# Mutating a nanobody against a redoxin domain-containing protein

The target is a redoxin domain-containing protein: MLAFVNTEVPKAASLVAKIDALVKQYPKLRAFVVFQSGDDQKEAIQRLATKGKLQVPLVIPKELQKTVDLFKLNPKARNTFLVYTGKKVHFNAVDVTPQNFSKVAAAARAVANTD

The starting nanobody, numbered sequentially along its chain: EVQLVESGGGLVQAGDSLRLSCTASGRTISTANVAWFRQAPGKEREFVSVILLIFGITDYADSVRGRFSISADSAKNTVYLQMNSLKPEDTAVYYCAVDFSPAYDTYDREEDFGHWGQGTQVTVSS

A model of the two together, with the target as the first chain:
């Protein structure tokens, strides 16, 4: 699962906590949180990881525009979730909230059990 | 055509360090997954380490975690494996492998990689 976050880091804290909870619940689930931000958010990301004792990897892309182009991200979306196995996408969503996270969780659970 | 060339192998003593290099030609690795595998005599080829270059994320087999370090120089189209505290059990042919259309949930199996180098021998004597 890839979760691309295009909001300010503090605004994503609850969503990242829910992603991390999935990773802790399903050890076979490989997930990354990719921030669509520059190095100016690095300290906020580190603080989020430390306070939450996060196991999910938090990523700042070296080449943000190459990442956006490669994954065909909508630059206006607040976030983008891709749930996949290998090179096949099974589920995608944009503008996911903590309140509607259950669809992402269900898709993530399904791929975590197919390995 | 893509070619991968490993170098830096040799004969060393237990406790020594060695640095392997894998240089790709014909195609940039800047968004690829690049892995090291190894094959000891009479054994199957096994995963050693990977770097997911689009994200800069690294992973390691449990047998080498904390001793080996993978890194990259994208300008030189090259990946390195720094091998510290070498043991006789690390004796193998080491192979570089690349996936130019990478997956991000599976990257530790031979079938995950479409391009392979010829290998470089590492021998660790006791």
């Amino acid at each position: 699962m890839l979760a691309f976050v295009n909001t300010e880091v503090p605004k994503a804290a609850s969503l990242v906590a829910k992603i991390d909870a999935l990773v802790k619940q399903y050890p076979k689930l490989r997930a990354f949180v990719v921030f669509q931000s520059g190095d100016d958010q690095k300290e906020a990301i580190q603080r989020l990881a430390t306070k939450g004792k996060l196991q999910v990897p938090l990523v700042i892309p070296k080449e943000l525009q190459k990442t956006v182009d490669l994954f065909k991200l909508n630059p206006k979306a607040r976030n983008t979730f891709l749930v996949y196995t290998g090179k096949k996408v099974h589920f995608n969503a944009v503008d996911v909230t903590p309140q509607n996270f259950s669809k992402v969780a269900a898709a993530a659970r399904a791929v975590a059990n197919t390995d | 055509e893509v070619q991968l060339v490993e170098s830096g192998g040799g004969l060393v003593q237990a406790g020594d360090s060695l640095r392997l290099s894998c240089t790709a030609s014909g195609r940039t690795i800047s968004t690829a997954n690049v892995a090291w595998f190894r094959q000891a005599p009479g054994k199957e080829r096994e995963f050693v380490s990977v770097i997911l270059l689009i994200f800069g994320i690294t992973d390691y087999a449990d047998s080498v975690r904390g001793r080996f370090s993978i890194s990259a120089d994208s300008a030189k189209n090259t990946v390195y494996l720094q091998m510290n505290s070498l043991k006789p059990e690390d004796t193998a042919v080491y192979y570089c492998a690349v996936d130019f259309s990478p997956a991000y949930d599976t990257y530790d199996r031979e079938e995950d990689f479409g391009h392979w180098g010829q290998g470089t021998q590492v021998t660790v004597s006791s």

All structures and binding effects below are computed, so however plausible they look, none has been measured.

## 1. S30D/D105W

S30D/D105W sends computed binding down, so the starting design remains the running best. Binder Ser30 in CDR1 originally hydrogen-bonds to target Lys66, while Asp105 in CDR3 hydrogen-bonds to target Arg30 and Gly86 and rests against Tyr84 and Thr85. The candidate has no reliable predicted pose. Tryptophan may be too bulky for this polar spot, but either mutation could be responsible.

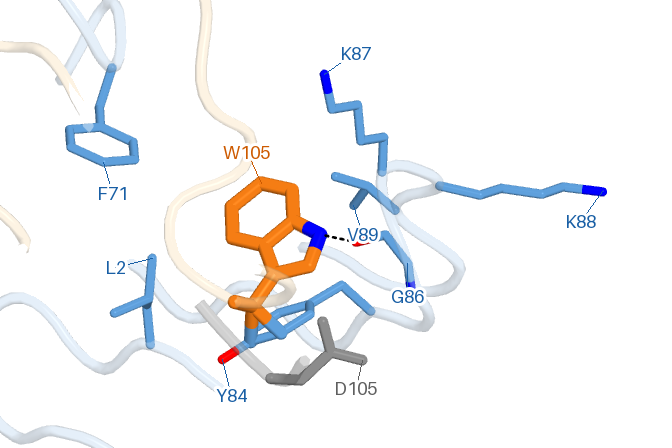
D105W near target Tyr84, Gly86 and Lys87, with the old side chain gray, the new one orange and target residues blue. Here and below, any dashes link polar atoms that lie close in one sampled model; the text follows the consensus of the predictions, so the two can differ.

## 2. L52I/D105H

With L52I/D105H, computed binding goes far down. Binder Leu52 in CDR2 normally touches target Phe32, but this candidate cannot be placed with confidence. Losing the binder's compact, acidic Asp105 is a plausible cause, although the altered branching at position 52 may also matter.

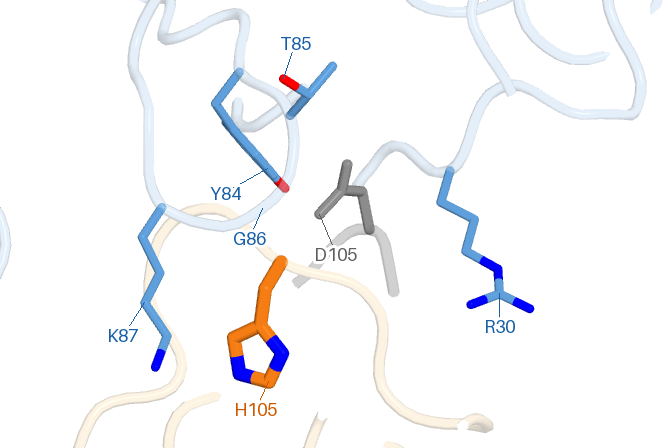
D105H, laid onto the earlier design's pose, beside target Arg30, Tyr84 and Gly86.

## 3. D99K/S101Y

D99K/S101Y takes computed binding sharply down. In the running best, both CDR3 residues hold target Lys87: Asp99 through a salt bridge, Ser101 through a backbone hydrogen bond. No dependable pose emerges afterward. Lysine at binder position 99 would face another positive charge, so repulsion is a likely contributor.

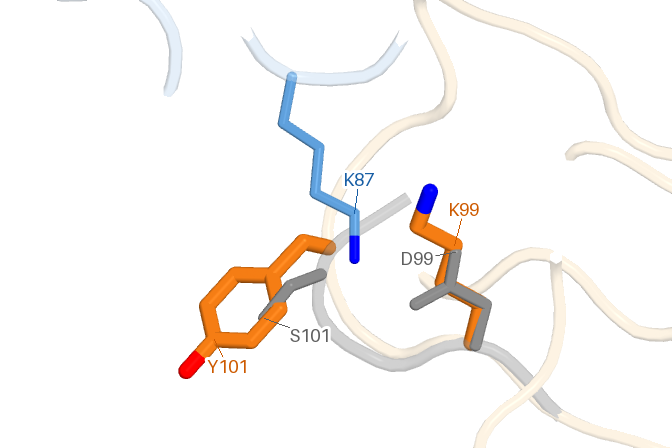
D99K/S101Y, laid onto the earlier design's pose, with target Lys87.

## 4. A103S

Computed binding goes up with A103S, which becomes the running best. Binder Ser103 lies against target Gly86 just as alanine does. Further along CDR3, Thr106 now meets target Gly86, and Tyr107 gains a hydrogen bond to target Arg30. The benefit may therefore come from a subtle resettling of the loop.

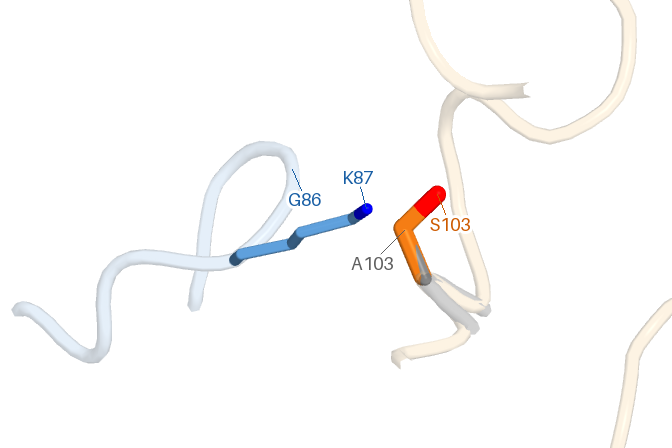
A103S next to target Gly86 and Lys87.

## 5. S103N

S103N moves computed binding down, so serine stays. Binder Asn103 keeps the contact with target Gly86 and adds a hydrogen bond to Lys87, but binder Thr106 loses touch with Gly86. The longer side chain may disturb the loop more than its hydrogen bond repays.

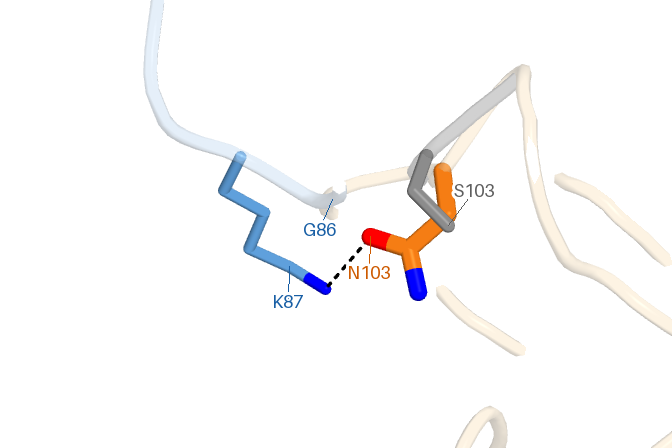
S103N next to target Gly86 and Lys87.

## 6. Y104S/Y107H

For Y104S/Y107H, computed binding drops steeply. Binder Tyr104 normally nestles among target Leu2, Phe71 and Tyr84, while Tyr107 leans on target Arg30 and hydrogen-bonds to it. The candidate's placement is uncertain. Serine probably cannot cover the hydrophobic patch as a ring does, though its effect is not separated from the histidine's.

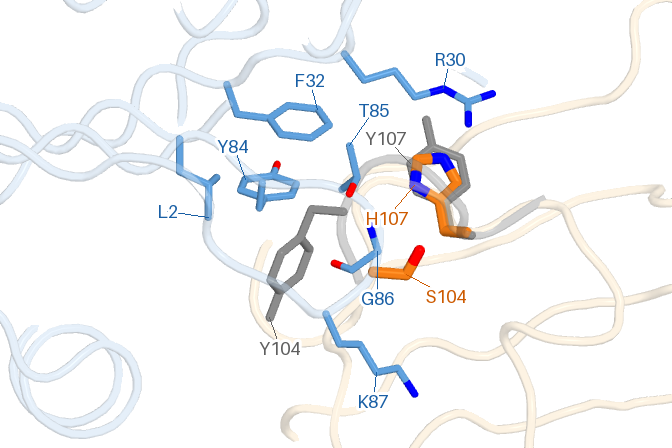
Y104S/Y107H, laid onto the earlier design's pose, with target Leu2, Arg30, Phe32 and Tyr84.

## 7. F55G/S101E

F55G/S101E drives computed binding far down. Binder Phe55 in CDR2 contacts target Leu2, Val34, Val59 and Phe71, and binder Ser101 sits against target Lys87 with a backbone hydrogen bond. There is no trustworthy new pose to compare. Glycine removes hydrophobic surface and adds flexibility, which could explain the drop, but glutamate may share the blame.

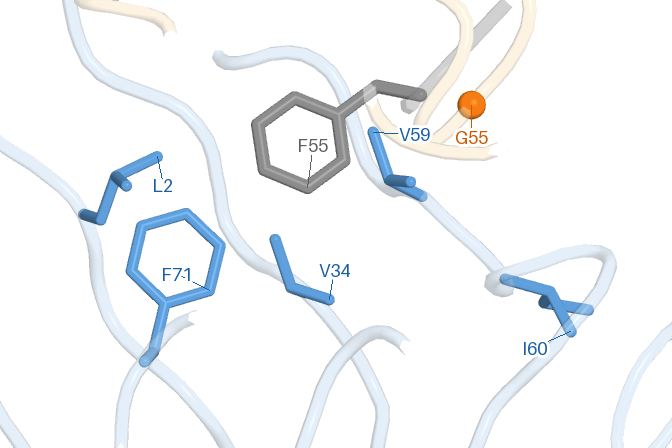
F55G among target Leu2, Val34, Val59 and Phe71.

## 8. S101W/R109W

Computed binding goes down with S101W/R109W. Binder Trp101 keeps the backbone hydrogen bond to target Lys87 but loses serine's close fit against it, while binder Asp112 gains a backbone hydrogen bond to that lysine. Binder position 109 makes no lasting target contact either way, so the added aromatic bulk appears to buy nothing.

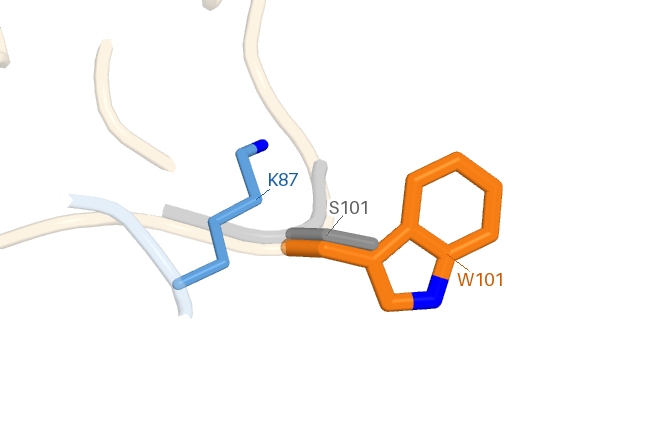
S101W beside target Lys87.

## 9. F55P/T106V

F55P/T106V brings computed binding up, and both mutations join A103S in the running best. Binder Pro55 retains target Val34 and Phe71 while giving up Leu2 and Val59. Its neighbor Ile54 now reaches target Glu63, Lys66 and Thr67, suggesting that proline shapes CDR2 to fit the target helix.

Binder Val106 only grazes target Arg30, whereas threonine touches Gly86. Also gone are the binder-to-target contacts of Leu52 with Phe32 and Ser103 with Gly86, and the hydrogen bond from Tyr107 to Arg30. The CDR2 gains may outweigh these losses, but neither mutation is tested alone.

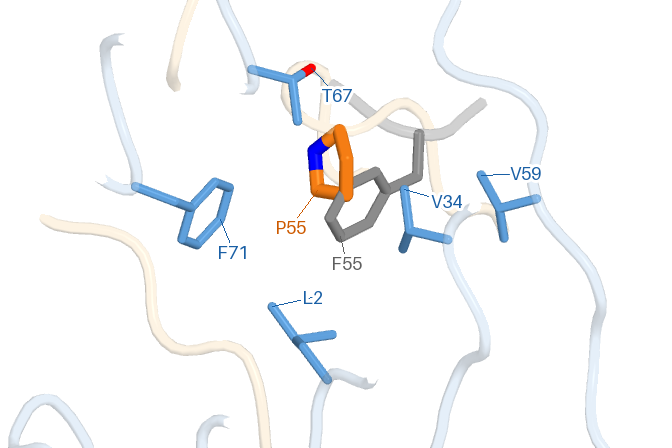
F55P with target Val34, Thr67 and Phe71.

## 10. D105K/Y107S

With D105K/Y107S, computed binding falls a long way. Binder Lys105 still touches target Tyr84 and Gly86 but lacks aspartate's hydrogen bonds to Arg30 and Gly86. Binder Ser107 loses tyrosine's contacts with target Arg30 and Phe32.

Elsewhere, binder Asp59 picks up those same target residues, Ser101 changes how it bonds to target Lys87, and Ser103 lets go of target Gly86 and Lys87. A positive charge near the target's arginine and lysine, plus a missing ring, probably costs more than this rearrangement recovers.

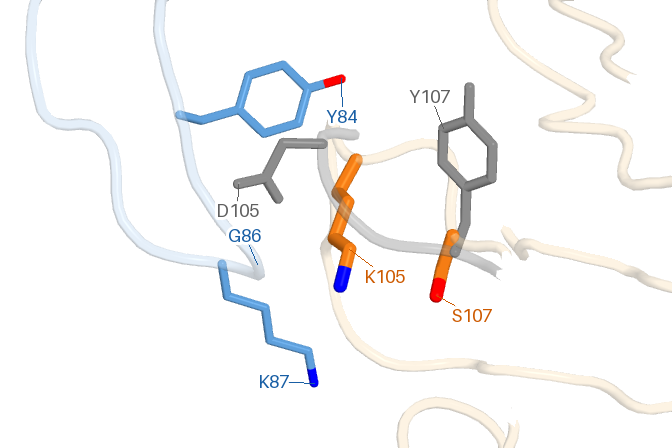
D105K/Y107S, with the old binder laid onto the new pose, near target Tyr84, Gly86 and Lys87.

## 11. E111S

E111S leaves computed binding about level and is not kept. Neither glutamate nor serine at this CDR3 position makes steady contact with the target, which fits the result.

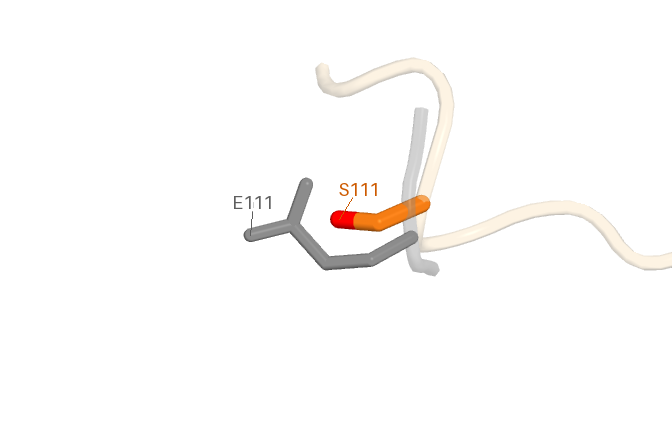
E111S, with no target residue close enough to draw.

## 12. T31S

Computed binding is essentially unchanged by T31S, so the running best stands. Binder Thr31 in CDR1 rests on target Leu70, which serine merely brushes. The contact supplied by the extra methyl group seems to matter little.

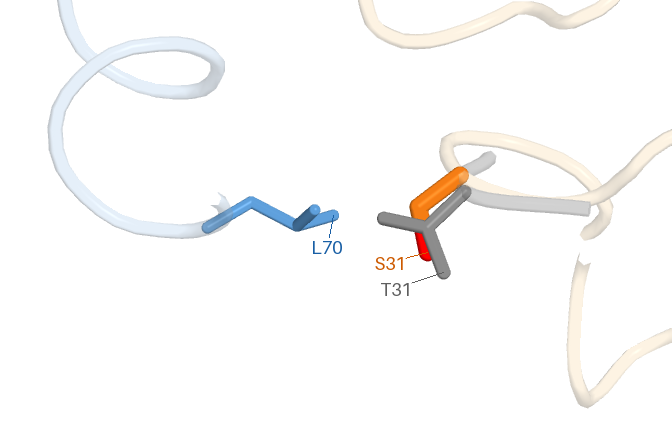
T31S beside target Leu70.

## 13. I54Y/P55Y

I54Y/P55Y pushes computed binding far down. In the running best, Ile54 fits against target Glu63, Lys66, Thr67 and Leu70, and Pro55 against Val34 and Phe71. The candidate yields no convincing pose. Adjacent tyrosines may crowd the helix, and losing proline may change the loop's shape.

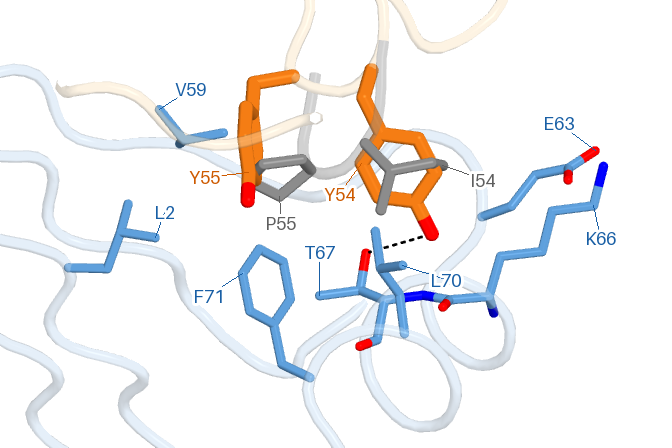
I54Y/P55Y near target Glu63, Lys66, Thr67, Leu70 and Phe71.

## 14. P55L/Y104F

Under P55L/Y104F, computed binding goes down heavily. Binder Phe104 keeps tyrosine's contacts with target Leu2, Phe71 and Tyr84, but Leu55 shifts from target Val34 and Phe71 to Phe32 and Val59. Binder Ile54 loses target Glu63, and Asp105 fits less closely against target Gly86. Regained contacts from binder Ser103 and Tyr107 do not compensate. The changes point more toward position 55, without clearing Y104F.

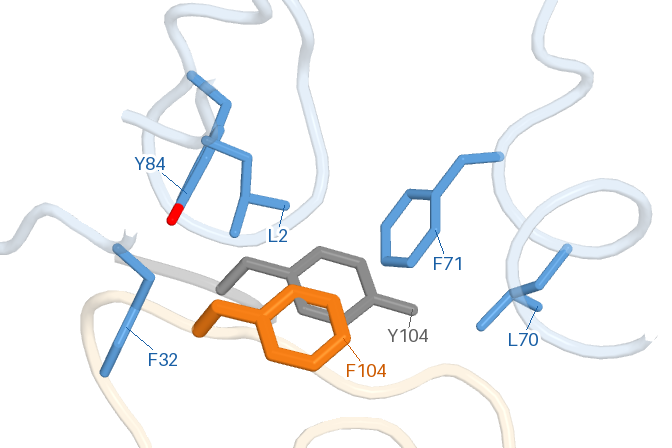
Y104F among target Leu2, Phe71 and Tyr84.

## 15. P55L

P55L alone sends computed binding far down, so this mutation suffices for a large loss. Binder Leu55 now touches target Leu2 in place of Val34 and Phe71. Again, binder Ile54 loses target Glu63 and Asp105 loosens against Gly86, while binder Ser103 trades target Lys87 for Gly86. Since leucine is also hydrophobic, proline's advantage probably lies in its compact shape and restricted backbone.

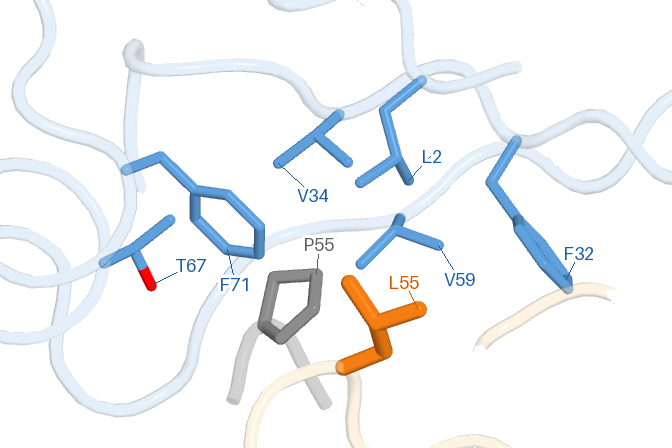
P55L with target Leu2, Val34 and Phe71.

## 16. G56S/D112S

With G56S/D112S, computed binding goes up, making this the running best. Binder Gly56 only skims target Val59, whereas Ser56 hydrogen-bonds to the backbone of target Lys62. Binder position 112 goes from no steady contact to a faint one with target Lys87.

Binder Val106 and Asp108 also settle against target Gly86 and Arg30, respectively, while Ser103 loses its hydrogen bond to Gly86. The new CDR2 bond is an appealing explanation, but the gain belongs to the pair.

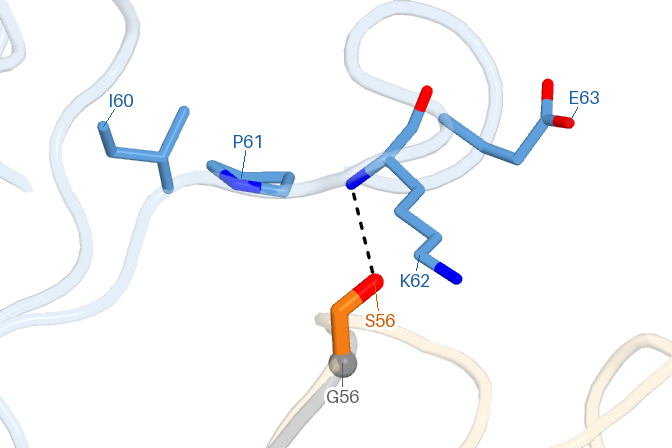
G56S beside target Ile60, Pro61, Lys62 and Glu63.

## What this target wants from a binder

The best design overall carries F55P/G56S/A103S/T106V/D112S. Its computed binding is far above the start's, and its interface is predicted with confidence.

Its sequence: EVQLVESGGGLVQAGDSLRLSCTASGRTISTANVAWFRQAPGKEREFVSVILLIPSITDYADSVRGRFSISADSAKNTVYLQMNSLKPEDTAVYYCAVDFSPSYDVYDREESFGHWGQGTQVTVSS

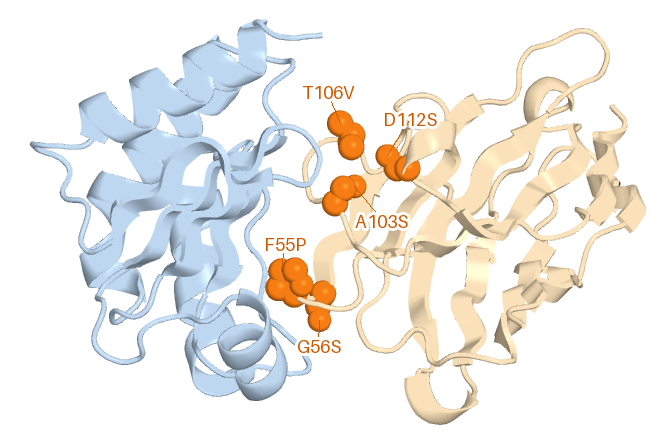
The final complex, with the target pale blue, the binder pale orange and side chains that differ from the start as orange spheres.

In CDR2, the predictions favor shape over bulk: Ile54 along the target helix, Pro55 against target Val34 and Phe71, and Ile57 against target Phe32 and Val59. A small polar Ser56 reaches the backbone of target Lys62.

In CDR3, they favor acids facing the target's basic residues, with binder Asp99 paired to Lys87, Asp108 paired to Arg30, and Asp105 hydrogen-bonded to Arg30 and Gly86. The binder's aromatic Tyr104 covers target Leu2, Phe71 and Tyr84, and Tyr107 covers Arg30 and Phe32. Small residues at binder positions 101, 103 and 106 suit the target's Gly86–Lys87 loop.

The predictions argue most directly against leucine at binder position 55 and asparagine at 103. Paired mutations also suggest avoiding lysine at 99 or 105, large rings at 54, 101 or 105, and serine in place of Tyr104 or Tyr107.